Editing a nanobody against a WGR domain-containing protein

The target was a WGR domain-containing protein from Lichenibacterium ramalinae, or possibly one domain of it: MEHSPLGRQVTRAGVTVRVLIYRVPSEDLRWTLEIEDRLGGSTCWNRTFATAQEAYDVFEQHVRLEGIRSFTEPAARS

The binder began as this nanobody: QVQLVESGGGLVQAGGSLRLSCAASGFTFPIKIEAWYRQAPGKEREWVAAIDYVLGIIKYADSVKGRFTISRDNAKNTVYLQMNSLKPEDTAVYYCYVKSGGDYWGQGTQVTVSA

Here is the predicted structure of the unmutated complex.
């Protein structure tokens, strides 16, 4: 398994998440984007990315549009 | 009209596995979210795993990460929860949830994990 150095902890508005950008080159040269929140829950995109930078840019866009707290909340809201 | 039919619950020893199914039918609006929740006796219903089709993401609660997998068979319009490495703490009624023009819940299926 290969991890991109673009993956790191990110803090916005007092919320910290861990950004994971990784691949298994023997299986797929494309990158997976995964976010771990401060309580150890996870969010994964169900597509892969051609470059690690593209994956990171998607993370930043998600934070801009949905806010960083979206990672700490369930997808389904009652 | 709209139906959510859950199955796959039962009694299993700790360390075992179960696969829950939720067959969905009768929806006239696009499905935006499919999820599993659970409720243990004396506790509030809690979120377990979800597929968000609008954002293209899959989410897991920290208590099940790495052990449970949510997936979908589009041809059968069925959502699964594969539960591995089960613990007594996973004992609960598991509910299927769908957001599609409204909020819809299944009847629940009991999962019991013995030590």
């Amino acid at each position: 398994m290969e991890h991109s150095p673009l993956g790191r902890q990110v803090t916005r508005a007092g919320v910290t998440v861990r950004v994971l950008i990784y691949r298994v080159p023997s299986e797929d040269l494309r990158w997976t984007l995964e976010i771990e929140d401060r309580l150890g829950g996870s969010t994964c995109w169900n597509r892969t990315f051609a470059t690690a930078q593209e994956a990171y840019d998607v993370f930043e866009q998600h934070v801009r549009l949905e806010g960083i707290r979206s990672f700490t909340e369930p997808a389904a809201r009652s | 009209q709209v139906q959510l039919v859950e199955s796959g619950g039962g009694l299993v020893q700790a360390g075992g596995s179960l696969r829950l199914s939720c067959a969905a039918s009768g929806f006239t609006f696009p499905i935006k979210i499919e999820a599993w929740y659970r409720q243990a006796p004396g506790k509030e219903r809690e979120w377990v795993a979800a597929i968000d089709y609008v954002l293209g993401i899959i989410k897991y609660a920290d208590s099940v990460k790495g052990r449970f997998t949510i997936s979908r068979d589009n041809a059968k319009n069925t959502v699964y929860l594969q539960m591995n490495s089960l613990k007594p703490e996973d004992t609960a009624v598991y509910y299927c949830y769908v957001k599609s023009g409204g909020d819809y819940w299944g009847q629940g299926t009991q999962v019991t994990v013995s030590a």

The site on the target comprised a strand from G40 to W45, the adjoining N46, helical residues including E66 and S70, and the tail from E73 to S78. The nanobody's G56, I58 and Y60, in and just after CDR2, made backbone hydrogen bonds to target N46, C44 and S42, while its I33 and W47 rested against the tail.

All structures and binding changes here were predicted by computation, and none was observed in an experiment. Numbering runs sequentially along each chain, without an antibody scheme, and every edited residue belongs to the nanobody.

Trial 1 made G56->Y and K99->F in the starting design. G56 had bonded to target N46, and K99, in CDR3, had grazed target R77. Predicted binding was greatly reduced, and no reliable pose emerged. Either aromatic ring could have been responsible.

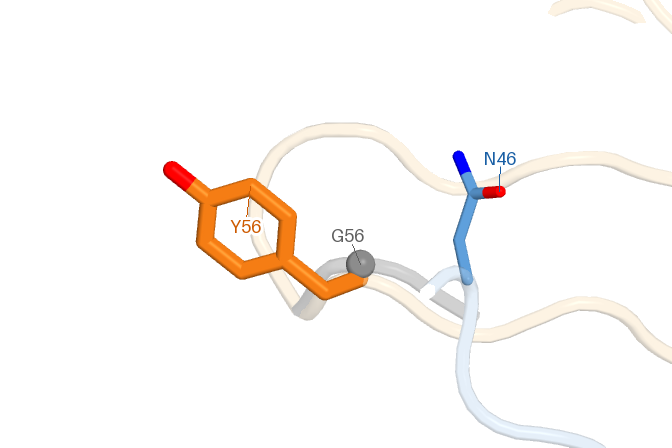
G56->Y beside target N46, with the old side chain gray, the new one orange and target residues blue. These views use one predicted model apiece and draw its polar contacts as dashes; the description keeps to bonds found in a majority of the models.

Trial 2 paired E34->M, at a CDR1 position without steady contact, with L55->G in CDR2, where leucine had leaned on target E66. The modelled interface deteriorated sharply, leaving the binder's placement uncertain. Glycine may have removed packing and loosened the loop, though its effect was not isolated.

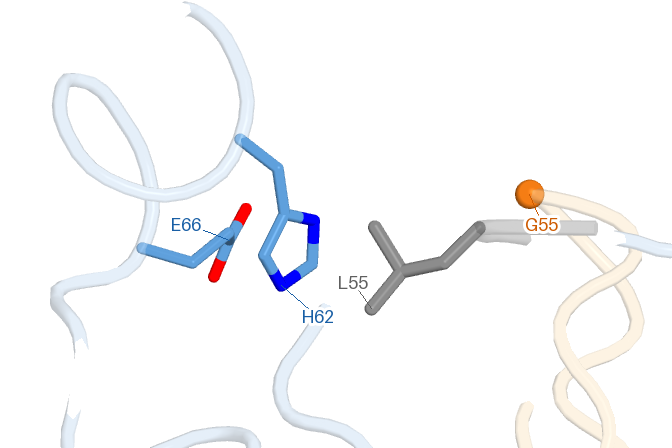
L55->G near target H62 and E66.

Trial 3 combined K32->D and I58->L. K32, in CDR1, had no regular partner, while I58 had bonded to target C44 and touched N46. Predicted binding improved, and both edits entered the running best. L58 kept the backbone bond and D32 found no steady contact, so the contacts did not explain the gain.

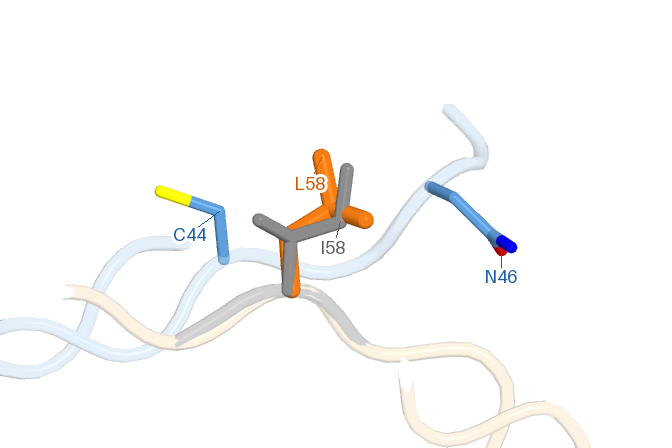
I58->L beside target C44 and N46.

In trial 4, I57->T changed a CDR2 side chain lying against target T43 and W45. Predicted binding fell steeply, with no dependable pose. Threonine is branched like isoleucine but smaller and polar, which suggested that this patch needed hydrophobic cover.

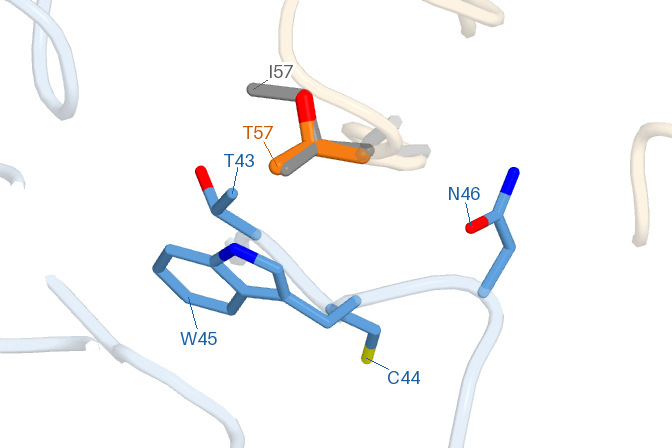
I57->T with target T43, C44, W45 and N46.

Trial 5 made L55->S alone, replacing the leucine against target E66. The modelled interface deteriorated badly, and the binder could not be placed with confidence. Serine was probably too short to preserve the contact with the helix.

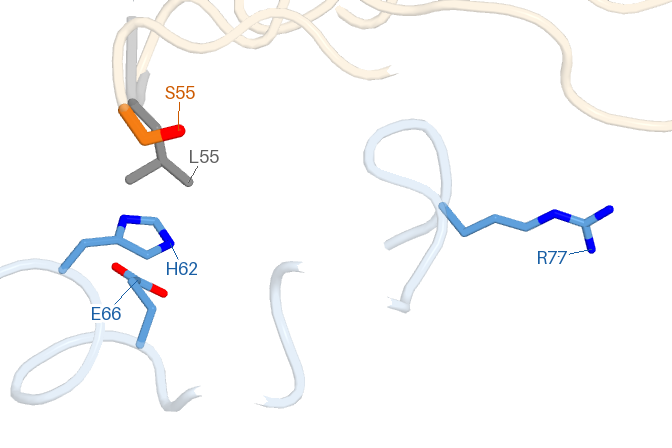
L55->S near target H62, E66 and R77.

Trial 6 brought together I33->Y, L55->V and G56->E. In CDR1, I33 had covered target A75 and A76, while the other two had met target E66 and N46. Predicted binding was reduced. Y33 touched target A76 and bonded to the P74 backbone, and E56 kept its backbone bond, but V55 only brushed the target. Poorer packing there may have outweighed the new bond.

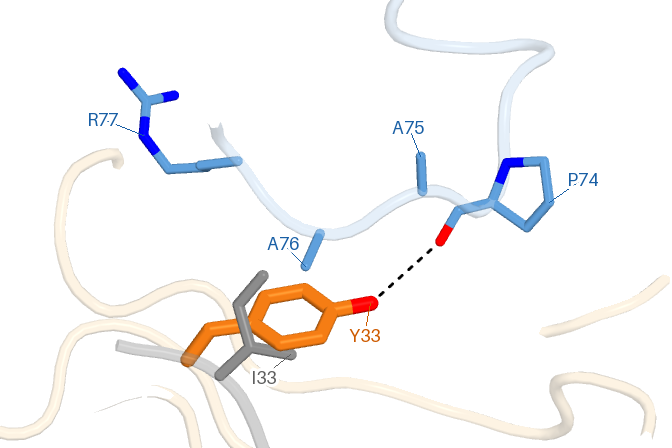
I33->Y beside target P74, A75, A76 and R77.

Trial 7 tested G56->V, at the backbone link to target N46. Predicted binding was much reduced, and no trustworthy pose remained. Since glutamate had preserved that link, valine's branching close to the backbone may have been especially awkward here.

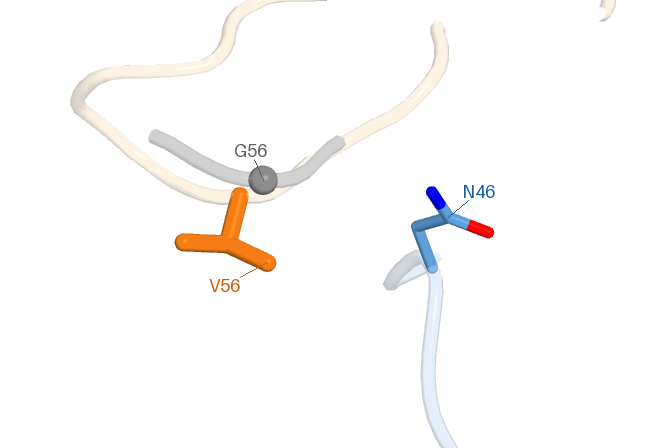
G56->V next to target N46.

Trial 8 joined L55->I and G56->N, at the contacts with target E66 and N46. The modelled interface deteriorated severely, without a clear pose. Altered packing or the loss of glycine's flexibility could have contributed.

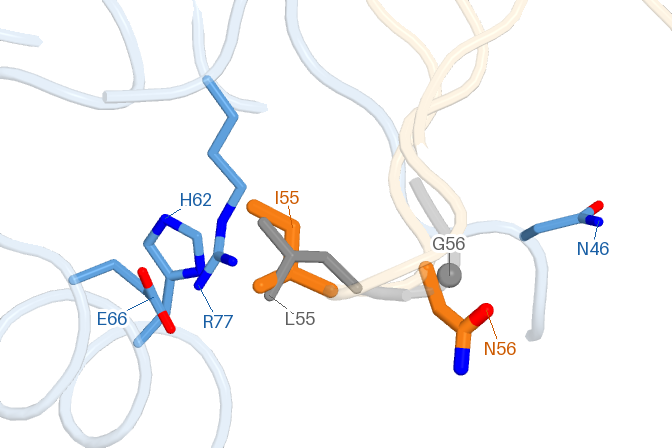
L55->I and G56->N with target N46, H62, E66 and R77.

Trial 9 made Y53->N, at a CDR2 position with no lasting target contact. The modelled interface improved, and the edit was carried forward. Asparagine made no steady contact either, so any benefit was presumably indirect, perhaps through the loop's shape.

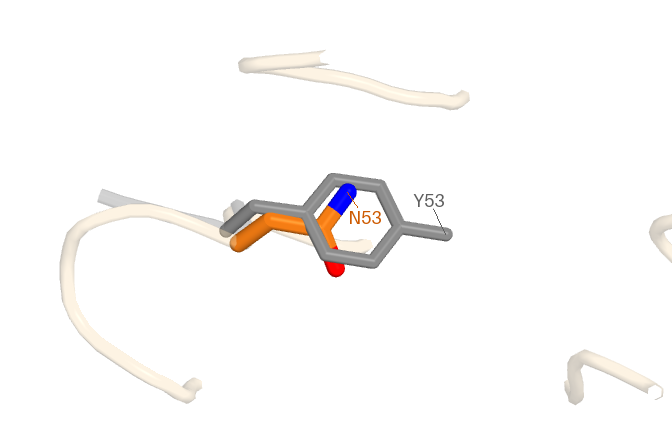
Y53->N, with no target residue close enough to draw.

In trial 10, L58->V shortened a residue that bonded to target C44 and rested on N46. Predicted binding was reduced. The backbone bond survived and binder K99 gained one to the target's R77 backbone, but V58 no longer packed against N46, and binder K59 lost target P74. Valine may have lacked the necessary reach.

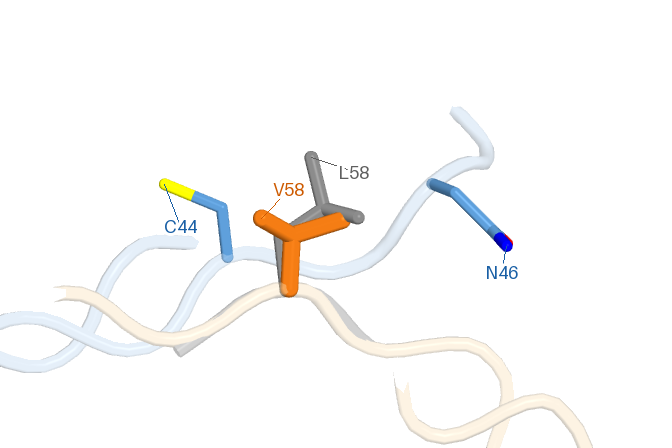
L58->V beside target C44 and N46.

Trial 11 changed three neighbors with I57->W, L58->Q and K59->Y. The first two had lined target residues T43 to N46. K59 had touched target T43, P74 and A75, with hydrogen bonds to T43 and the S70 and E73 backbones. A large drop in predicted binding followed, with no credible pose. The rings may have crowded the strand, and tyrosine could hardly reproduce lysine's bonding.

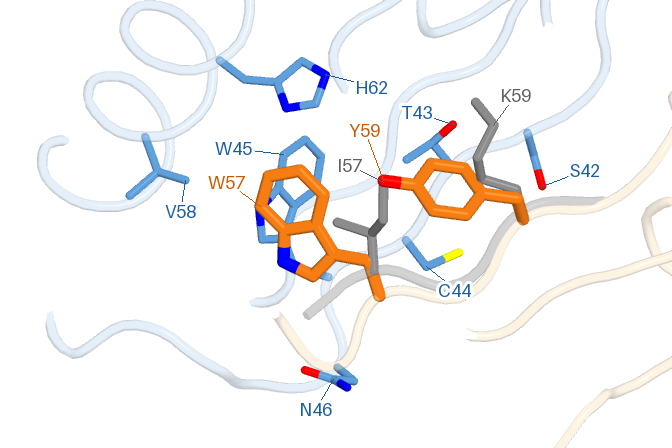
K59->Y and I57->W, laid onto the earlier design's pose, with target S42 to N46, V58 and H62.

Trial 12 introduced I31->P at a CDR1 position lacking steady contact. Predicted binding was essentially unchanged, and the edit was not kept. Proline also found no partner, and although binder I33 lost its packing on target A76, position 31 seemed to tolerate the change.

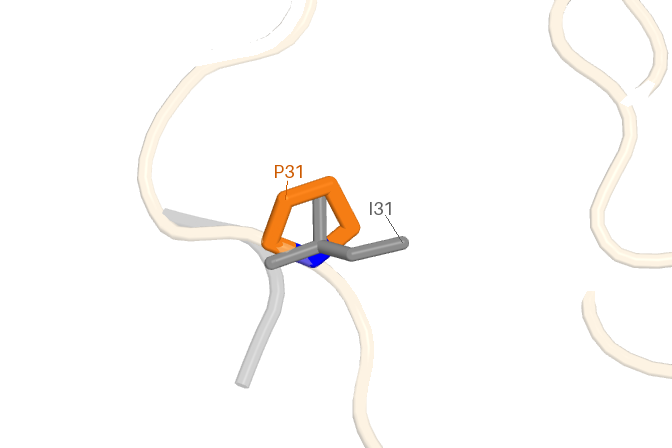
I31->P, with no target residue near enough to show.

Trial 13 made I33->R, D52->E and K59->R. I33 had lain along target A75 to R77, D52 in CDR2 had formed a salt bridge with R77, and K59 had linked the target's strand, helix and tail. The modelled interface deteriorated greatly. Both arginines bonded to the target backbone, but E52 lacked the salt bridge and R33 no longer packed against target R77. Losing hold of that residue was a plausible cause.

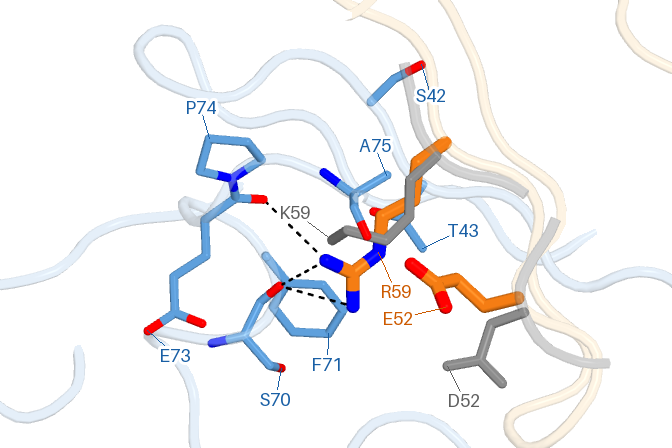
K59->R and D52->E among target residues including T43, S70, E73 and A75.

Trial 14 combined A50->K, D52->S and L58->V in CDR2. A50 had skimmed target A75, D52 had paired with target R77, and L58 had met target C44 and N46. Predicted binding was far lower, and the pose was unresolved. Valine had already cost something alone, and the added positive charge may have been unwelcome near the target's arginine.

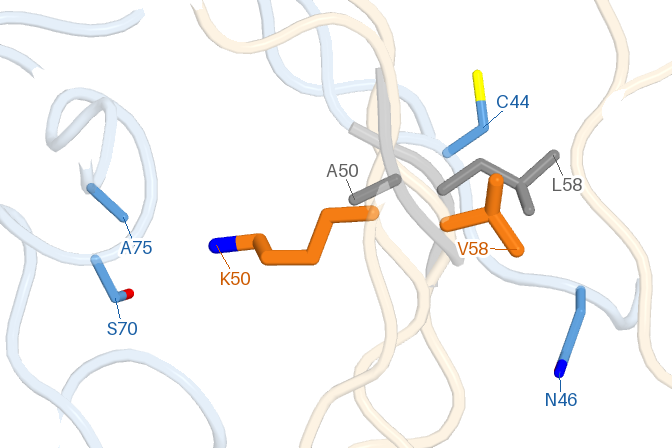
L58->V and A50->K with target C44, N46, S70 and A75.

Trial 15 applied I33->A and A50->W, both facing the target's tail, with L58->P at the bond to target C44. The modelled interface deteriorated heavily, yielding no reliable pose. Proline lacks the amide hydrogen used in strand pairing, a likely problem, though the other edits could also have displaced the tail.

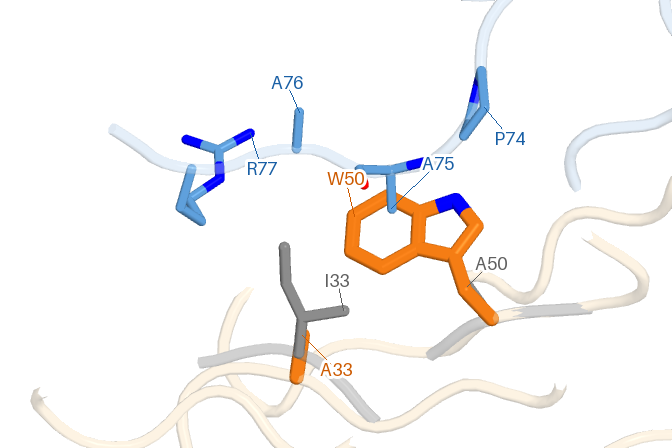
I33->A and A50->W, laid onto the earlier design's pose, with target P74 to R77.

Trial 16 made L58->I, restoring the original residue opposite target C44 and N46. Predicted binding was reduced. Like valine, isoleucine kept the backbone bond but lost the N46 packing. This suggested that leucine had contributed in trial 3, although isoleucine had reached N46 in the starting design, so that contact was an incomplete explanation.

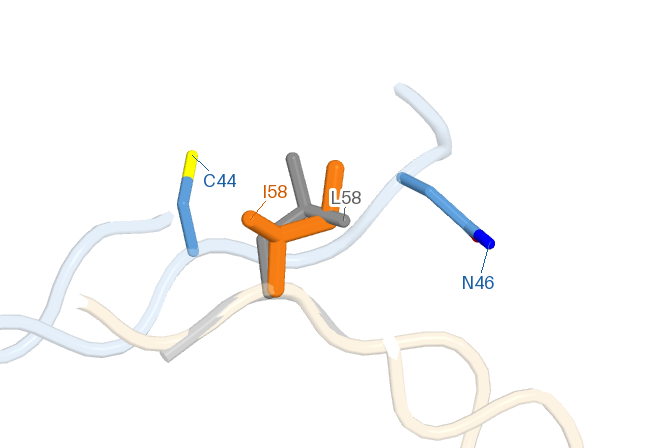
L58->I beside target C44 and N46.

Trial 17 combined L55->R with K99->T and S100->D in CDR3. L55 had touched target E66 and R77, K99 had rested on R77, and S100 had no steady partner. Predicted binding improved, and all three joined the running best. R55 kept the packing on target E66, adding a salt bridge to it and a hydrogen bond to the target's A76 backbone. T99 and D32 lay against target R77, which D100 grazed. Better charge matching probably helped, but no edit could be credited alone.

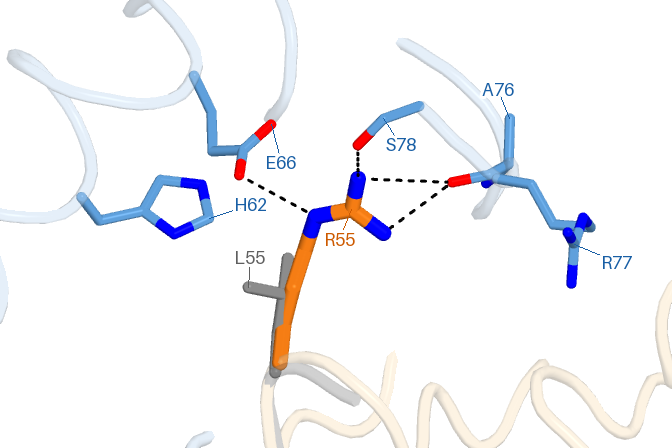
L55->R with target H62, E66, A76, R77 and S78.

In trial 18, D32->N neutralized a residue that by then packed against target R77 and formed a salt bridge with it. The modelled interface deteriorated sharply. N32 had no steady contact, binder I33 lost R77, and binder R55 lost its packing on target E66 and its bond to A76. Because asparagine is close to aspartate in size, the charge seemed to help organize this region.

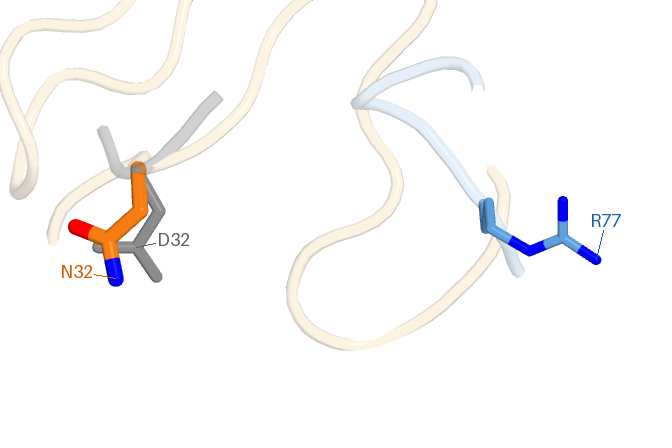
D32->N near target R77.

Trial 19 paired P30->D in CDR1 with V54->T in CDR2, neither previously in steady contact. Predicted binding was greatly reduced. The new residues found no partners, while binder D32 and I57 lost packing on target R77 and T43, and binder R55 lost its bond to target A76. One or both original residues may have supported the loops' shapes.

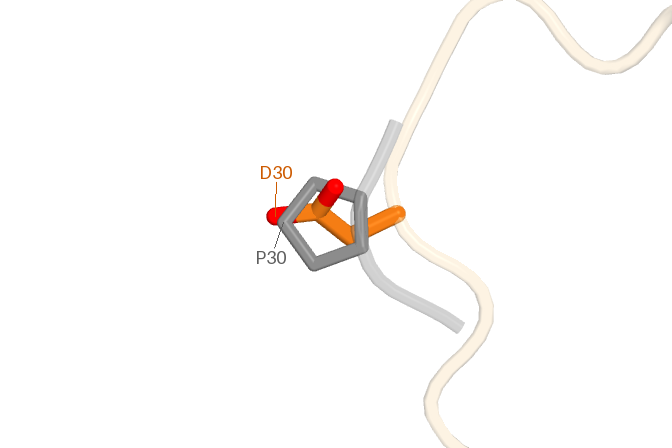
P30->D, with no target residue within drawing distance.

The best design overall came from trial 17 and carried K32->D, Y53->N, L55->R, I58->L, K99->T and S100->D. Its predicted binding was greatly improved over the start, and its interface was modelled with moderate confidence.

Its sequence was: QVQLVESGGGLVQAGGSLRLSCAASGFTFPIDIEAWYRQAPGKEREWVAAIDNVRGILKYADSVKGRFTISRDNAKNTVYLQMNSLKPEDTAVYYCYVTDGGDYWGQGTQVTVSA

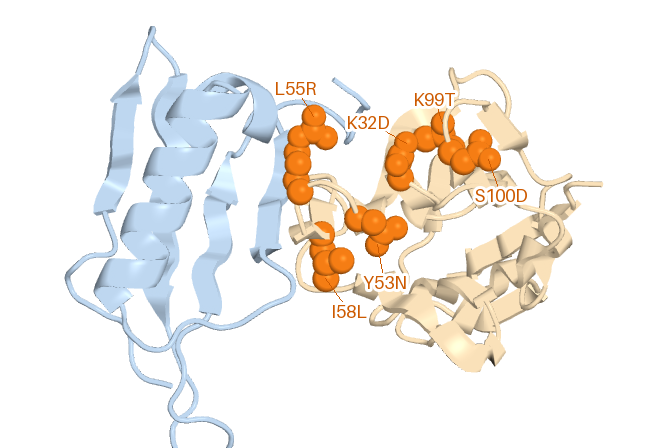
The whole final complex, with the target pale blue, the binder pale orange and side chains differing from the start as orange spheres.

For this target, the predictions favored a binder whose backbone paired with target N46, C44 and S42 through positions 56, 58 and 60. Along that stretch they preferred flexible glycine at 56, hydrophobic isoleucine at 57, and leucine over valine or isoleucine at 58. Lysine at 59 reached the target's S70 and E73 backbones, though it was never edited alone.

Around this core they favored complementary charges, with a long arginine at 55 facing target E66 and aspartate at 32 facing target R77, while binder I33 and W47 gave the tail a nonpolar surface. They argued against short side chains at 55, valine at 56, a small polar residue at 57, proline in the paired strand and loss of the charge at 32. They also cautioned against treating loop residues as free to change simply because they did not touch the target.